Designing a nanobody against a phage tail assembly protein from Gallibacterium anatis

Target sequence: MKKVALTQGLRRGDTTIDEIEVFRPNVMSLKGLKLIEVLSADVNAIGVLLPRITSPSLSKAEVQALDVTDFVELTTAVLSFFNNKDETETMYA

Starting nanobody, numbered sequentially rather than by an antibody scheme: QVQLVESGGGLVQAGDSLRLSCAASGLTGRILIMGWFRQAPGREREFVASITYKGTTFYGTDSVKGRFAISRDNAKNTMYLQMNSLKPEDTAVYYCAALVTYPDGSLKKYWGQGTQVTVSS

The two are predicted to dock like this:
């Protein structure tokens, strides 16, 4: 799993969630999703996937309410699970 | 209104290099993620590489990571894919995609029309 810090965070009652654990997707968490839509960062596909693989588990409404930069950080955590040999990510540019 | 235009494809021989470009025009928002995907005849479109606005990169299968390099030029809203040591298996239409945010907070994904890369043995 990967820990993601949220910059704006997400309010839940009196609490603000500012860190979310994102777990590696499996066949069940990807059910009904097209991998191409997930890997191309499709908002609807990511919005369906995140509730299935986050802790605390996000709701669909909470995903829709995320600040766009927090949405992107969560999406990059998802994409990182499909990245092979990612230890050298910035130096190959 | 946003248009993604790929260029740099062509016919090359195994072992050659190519550099693909994806230029965004009509852009009134900010590009958060750009990526390359490819589709060979009779196969599903597959992920090749992507890069975020912060410069973080992601690569698909092990076969491409050691040979391909993604980069972007933020000043030109252009993304590149440097493809080295090309193999016949790399033959495909290469598509560019971009995730764009707008001042109203909306997110939209765009696809280019594709550029053909053909690698002969």
């Amino acid at each position: 799993m990967k820990k993601v810090a949220l910059t704006q965070g997400l309010r839940r009652g009196d609490t603000t969630i500012d860190e979310i654990e994102v777990f590696r997707p499996n066949v069940m968490s990807l059910k009904g999703l097209k991998l191409i839509e997930v890997l191309s960062a499709d908002v609807n596909a990511i919005g369906v996937l995140l509730p299935r693989i986050t802790s605390p588990s996000l709701s669909k409404a909470e995903v829709q309410a995320l600040d766009v930069t927090d949405f992107v950080e969560l999406t990059t955590a998802v994409l990182s699970f499909f990245n092979n040999k990612d230890e050298t990510e910035t130096m190959y540019a | 209104q946003v248009q993604l235009v790929e260029s740099g494809g062509g016919l090359v021989q195994a072992g050659d290099s190519l550099r693909l470009s994806c230029a965004a025009s009509g852009l009134t928002g900010r590009i958060l993620i750009m990526g390359w995907f490819r589709q060979a005849p009779g196969r599903e479109r597959e992920f090749v590489a992507s890069i975020t606005y912060k410069g973080t990169t992601f690569y698909g299968t092990d076969s491409v990571k050691g040979r391909f390099a993604i980069s972007r030029d933020n000043a030109k809203n252009t993304m590149y894919l440097q493809m080295n040591s090309l193999k016949p298996e790399d033959t495909a239409v290469y598509y560019c995609a971009a995730l764009v945010t707008y001042p109203d907070g909306s997110l939209k994904k765009y696809w280019g029309q594709g550029t053909q890369v053909t690698v002969s043995s």

Every structure and outcome here is a computed prediction, with no binding measurements behind it.

1. What does S50H do in the nanobody's CDR2, where the serine only grazes target L79? The design is predicted to bind much more weakly and is set aside. The histidine hydrogen-bonds to the backbone of target L39 and lies against S40 and L79, but binder K65 loses its packing with target N84, as does binder W111 with target I36. The ring probably needs more room than it has, disturbing the fit elsewhere.

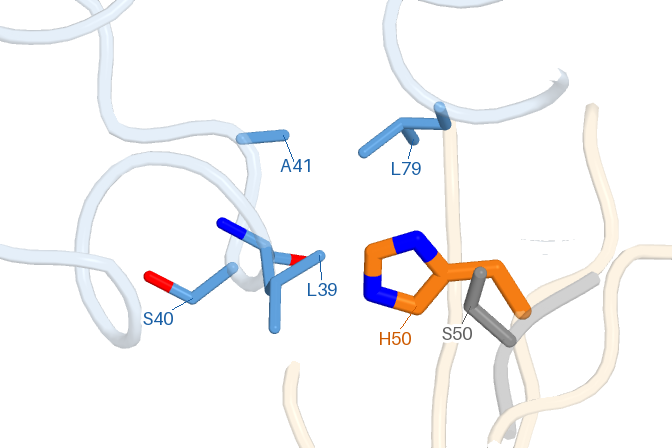
S50H beside target L39, S40 and L79, with the old side chain gray, the new one orange and target residues blue. Dashes in these pictures mark polar contacts in a single prediction; the text counts only contacts that most of the models share.

2. Binder K109, in CDR3, forms salt bridges with target E37 and D42 and a hydrogen bond with S40, so what follows from K109L? Predicted binding is much weaker, and the lysine stays. No reliable bound arrangement emerges, likely because leucine offers this polar patch neither charge nor hydrogen bonds.

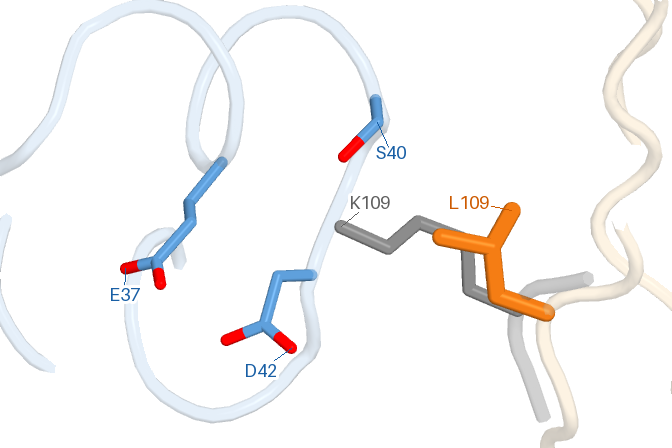
K109L with target E37, S40 and D42.

3. Neither T56 in CDR2 nor K108 in CDR3 keeps a consistent hold on the target, so how do T56R and K108Y fare together? The pair is predicted to bind more tightly and becomes the best design so far. The arginine just brushes target T76 and S80, while the tyrosine makes no lasting contact. So little contact leaves the gain unexplained, and neither substitution can be credited alone.

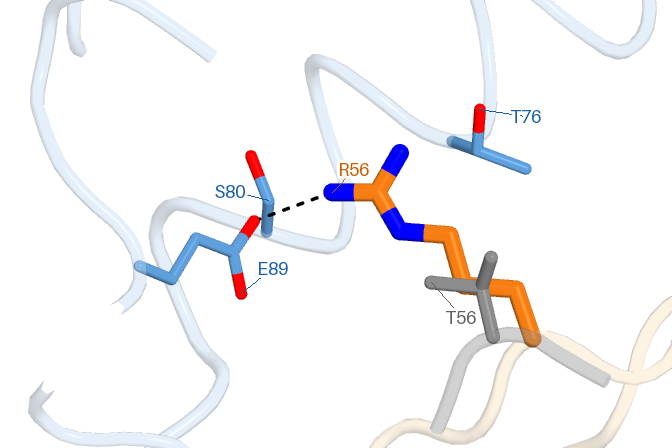
T56R near target T76, S80 and E89.

4. How does K109R change the design, given the lysine's bonds to target E37, S40 and D42? Binding is predicted to tighten, and the substitution is carried forward. Arginine keeps both salt bridges and the hydrogen bond, and binder L99 gains contact with target A41. Its broad guanidinium group may donate hydrogen bonds to this patch more readily than lysine's single amine.

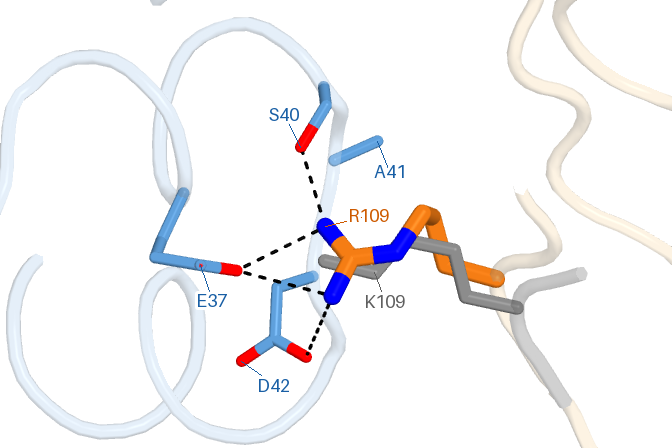
K109R among target E37, S40, A41 and D42.

5. What comes of combining R30K in CDR1, where arginine skims target T69, with F58M in CDR2, where phenylalanine covers target T76, L79, S80 and N83? This design is predicted to bind more weakly than the best design so far, so both are dropped. The lysine has no regular partner, and the methionine misses S80. A flexible chain may cover this surface less well than a ring, though either substitution could be responsible.

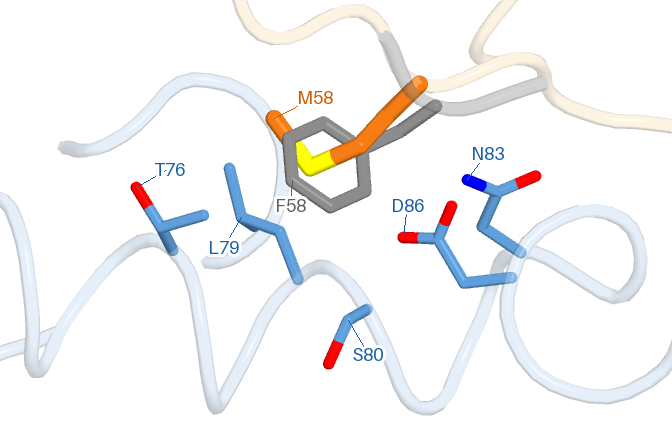
F58M with target T76, L79, S80 and N83.

6. Does S106K matter, at a CDR3 position with no persistent target contact? Predicted binding is about the same, and the serine is retained. The lysine finds no partner either, so its charge presumably has little to act on.

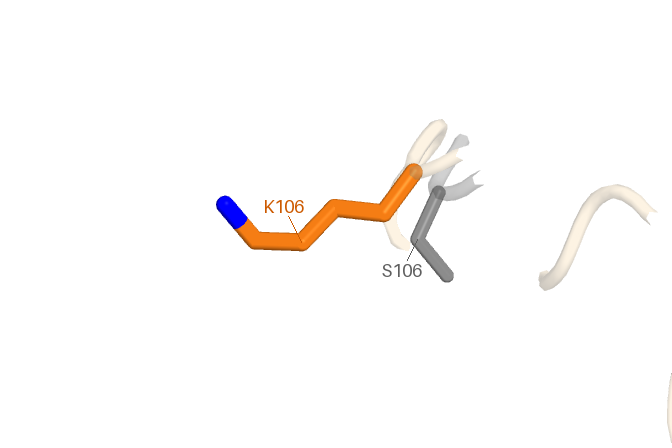
S106K, with no target residue close enough to draw.

7. The backbone of binder Y59 in CDR2 hydrogen-bonds to target N83 and N84, while L107 in CDR3 rests on target V43, V68 and F71; what happens with Y59V and L107I? Together they are predicted to bind more weakly and are not kept. Isoleucine reaches the same three residues, but valine loses the backbone bond to N84. Binder D62 gains a hydrogen bond to N84, while I33 leaves target V72 and R109 stops packing against target D42. These scattered changes suggest a shifted fit, which cannot be assigned to one substitution.

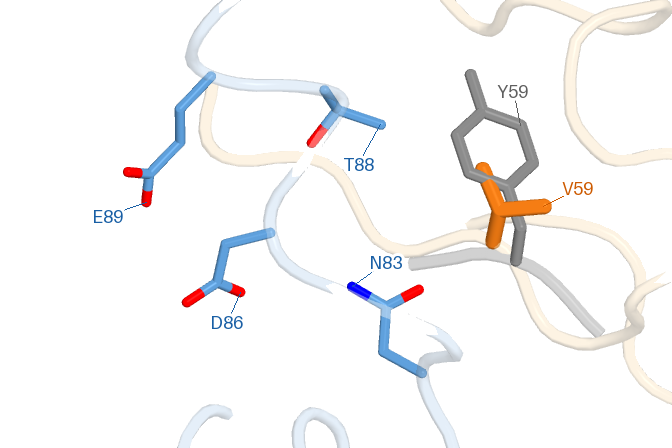
Y59V near target N83, D86, T88 and E89.

8. What is the effect of L99M in CDR3, where leucine touches target A41 and F71? The prediction is weaker binding, so leucine remains. Methionine keeps both contacts and adds target V43, so the contacts alone do not explain the result. The more compact leucine may simply fit this space better.

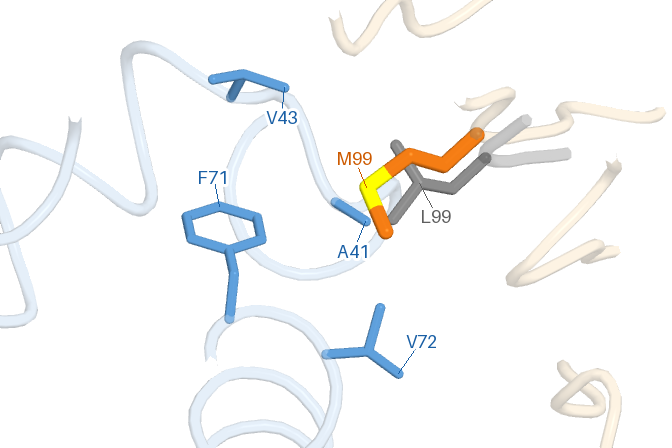
L99M with target A41, V43 and F71.

9. How does F58L fare on its own, in place of the ring that spans target T76, L79, S80 and N83? It is predicted to bind more weakly and is discarded. Leucine reaches only L79 and S80, and binder Y59 loses its backbone bond to target N84. The wider ring likely both covers the helix and steadies the neighbouring binder backbone.

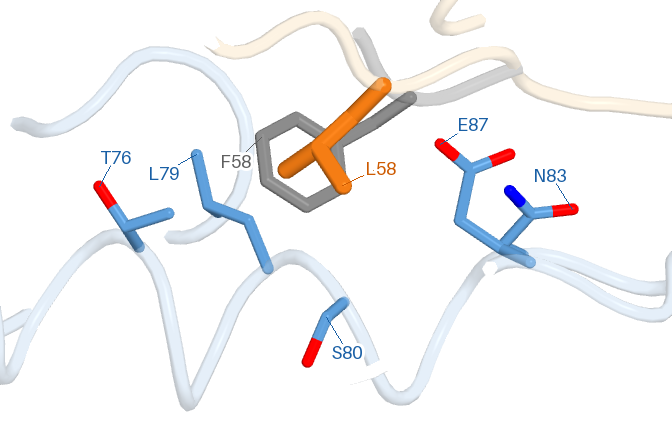
F58L against target T76, L79, S80 and N83.

10. Binder I33 in CDR1 leans on target V72, so what does I33G bring? A large drop in predicted binding rules it out. Glycine has no lasting target contact, and although binder L32 picks up target V68, the backbone bond from binder Y59 to target N84 disappears. Removing the side chain probably leaves a hydrophobic gap and loosens the loop.

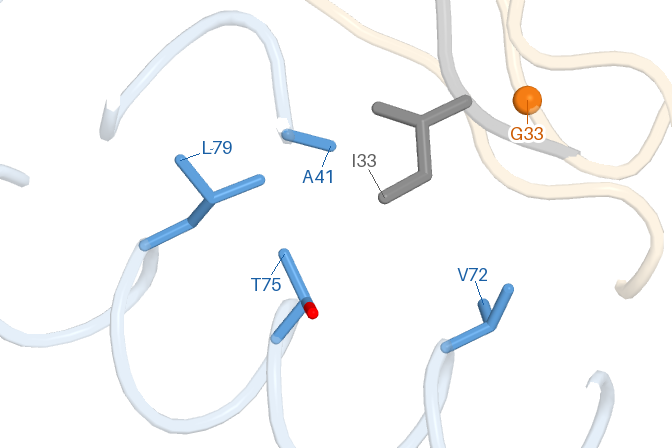
I33G near target A41, V72, T75 and L79.

11. What happens when S50V, replacing a serine in faint contact with target L79, accompanies F58L, replacing the ring over target T76, L79, S80 and N83? Predicted binding is weaker than for the best design so far, and neither is adopted. Valine settles against L79, and leucine touches L79, S80 and N83 but not T76. Since F58L alone also loses ground, valine evidently does not make up for the missing ring, and its own effect remains uncertain.

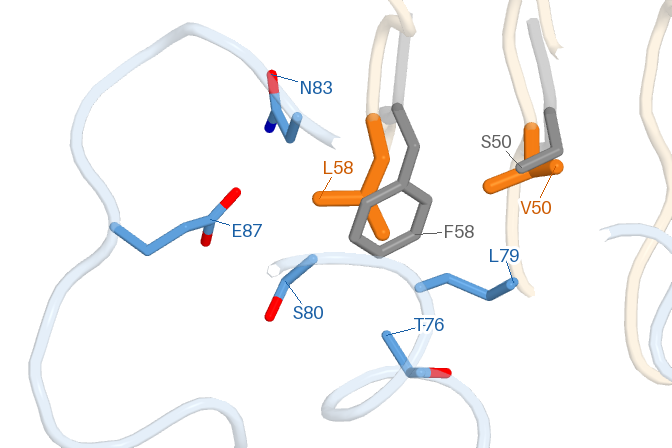
S50V and F58L with target T76, L79, S80 and N83.

12. How does the design respond to L32V in CDR1, where leucine meets target V72? It is predicted to bind more weakly, leaving leucine in place. Valine still touches V72, so no lost partner explains this, though the shorter side chain may bury less hydrophobic surface.

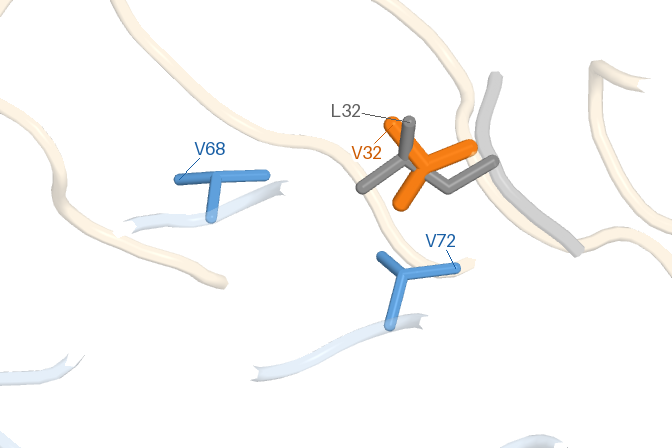
L32V beside target V68 and V72.

13. Binder R109 forms salt bridges with target E37 and D42 and hydrogen-bonds to S40; what does R109N do? The design is predicted to bind more tightly and takes over as the best design so far. Asparagine gives up those bonds, instead hydrogen-bonding to the backbone of target A41 and V43 while staying against D42, and binder L99 loses contact with A41. A short amide anchored to the backbone may cost less flexibility than a long charged chain. With rounds 2 and 4, this suggests the position needs hydrogen bonding more than charge.

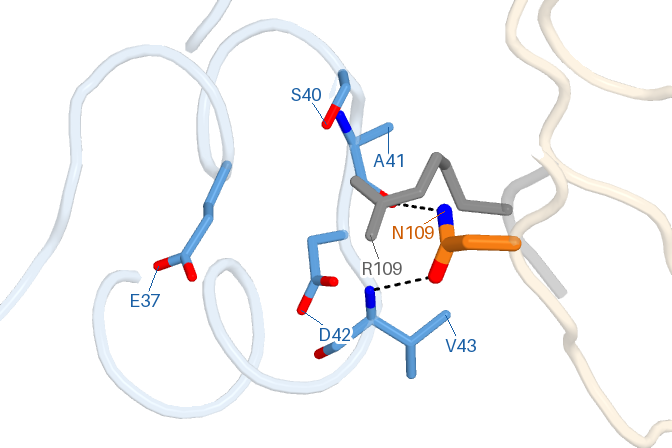
R109N with target E37, S40, A41, D42 and V43.

14. What results from T101S in CDR3, where threonine sits against target V68? Binding is predicted to be much weaker, and threonine is kept. Serine still touches V68, so the contacts do not account for so large an effect. Threonine's extra methyl group may help shape the loop.

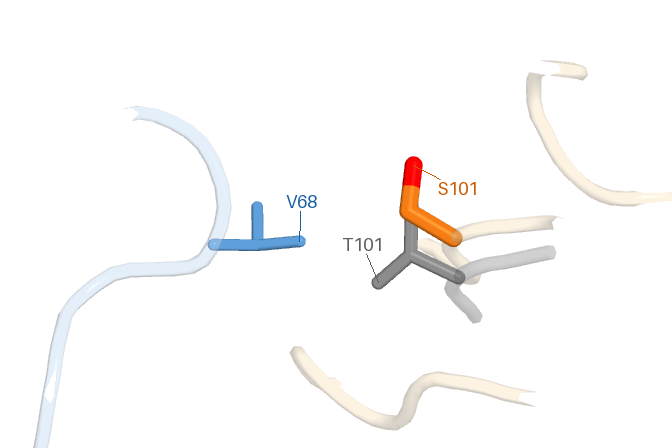
T101S next to target V68.

15. Where does F58N lead, exchanging the ring on target T76, L79, S80 and N83 for an amide? This variant is predicted to bind much more weakly and is rejected. Asparagine touches only N83, and although binder R56 now lies against target T76, binder Y59 again loses its backbone bond to target N84. A small polar group seems a poorer cover for this helix than even leucine.

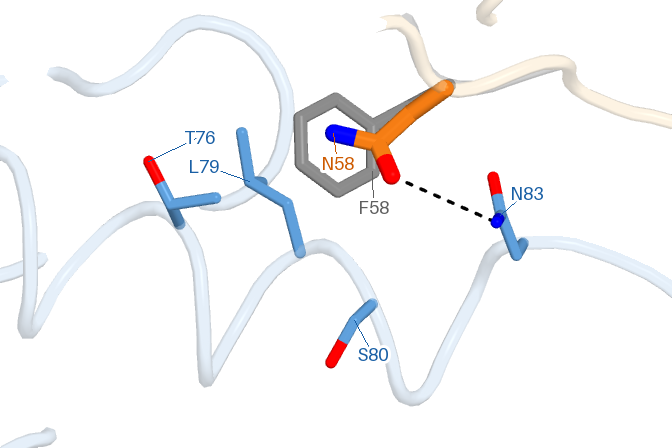
F58N with target T76, L79, S80 and N83.

16. Binder Y102 in CDR3 has no stable contact with the target, so what does Y102D do? Predicted binding is essentially unchanged, and the tyrosine stays. Aspartate also lacks a partner, which probably explains the tolerance. Nearby, binder L99 regains target A41 while binder T101 loses target V68.

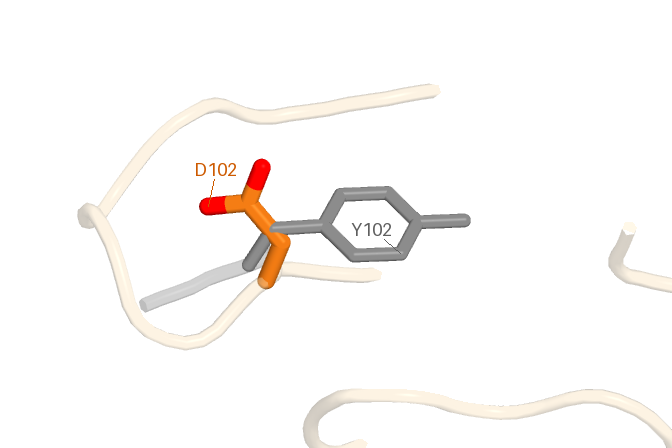
Y102D, with no target residue near enough to show.

17. What about L99W, at the CDR3 leucine that now touches target F71? Much weaker binding is predicted, so it goes no further. The model cannot place the nanobody with confidence, leaving no contacts to read. Tryptophan is probably too bulky for a space where leucine also outperforms methionine.

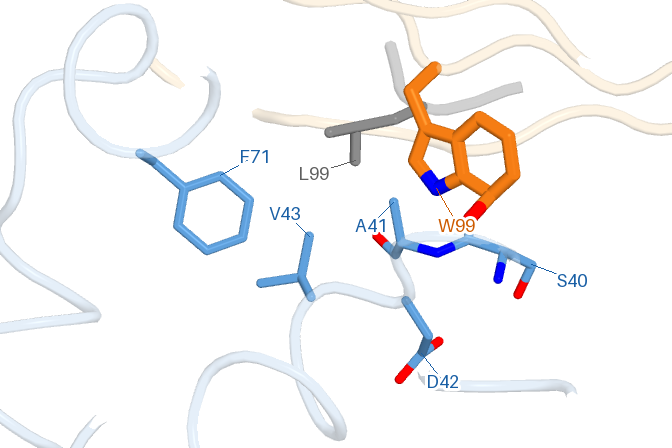
L99W near target S40, A41, D42, V43 and F71.

18. Binder T52 in CDR2 lightly touches target T76, and N109 bonds to the backbone of target A41 and V43; how do T52S and N109G act together? The pair is predicted to bind much more weakly and is not carried forward. No dependable binding arrangement is found. Losing the amide's hydrogen bonds is a plausible cause, consistent with round 2, but T52S may contribute too.

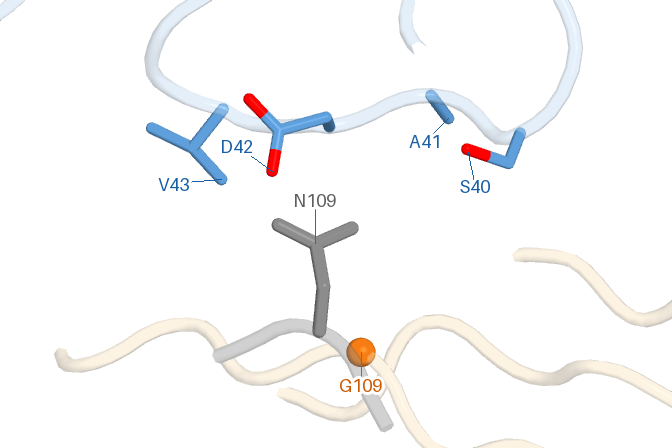
N109G near target S40, A41, D42 and V43.

The best design overall comes from round 13 and carries T56R, K108Y and K109N relative to the start. It is predicted to bind much more tightly than the starting nanobody, with a confidently modelled interface.

Final sequence: QVQLVESGGGLVQAGDSLRLSCAASGLTGRILIMGWFRQAPGREREFVASITYKGRTFYGTDSVKGRFAISRDNAKNTMYLQMNSLKPEDTAVYYCAALVTYPDGSLYNYWGQGTQVTVSS

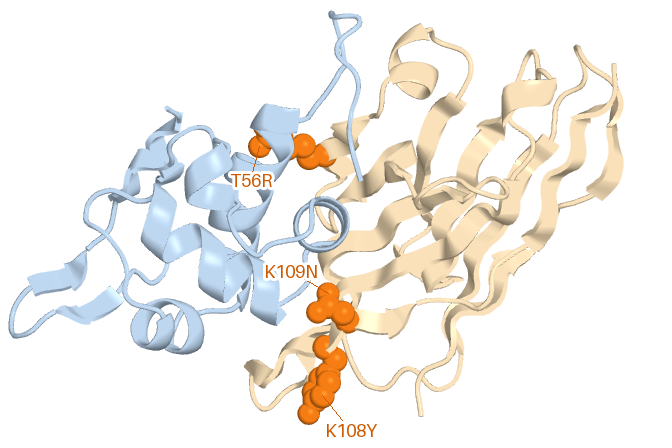
The final complex, with the target pale blue, the binder pale orange and the side chains changed by T56R, K108Y and K109N as orange spheres.

What does this target want from a binder? The predictions favor closely fitted hydrophobic side chains on its helices: binder L32 and I33 on target V72, L99 on F71, L107 on V43, V68 and F71, and the aromatic F58 across T76, L79, S80 and N83. Threonine is preferred to serine at binder 101, beside target V68. Framework F37, R45, F47 and W111 cover target I36, L39 and S40, though none is varied here.

At the polar sites, the predictions favor a hydrogen-bond donor at binder 109, best of all asparagine reaching the backbone of target A41 and V43. Binder K54 forms a salt bridge with target E73, and the backbone of Y59 holds target N83 and N84. R56 and Y108 are favored as a pair, while positions 102 and 106 tolerate the charges tried.

The predictions argue against bulky rings at binder 50 and 99, smaller side chains at 32, 33, 58 and 101, and leucine at 109. Extra contacts alone, as with S50H and L99M, do not ensure tighter predicted binding.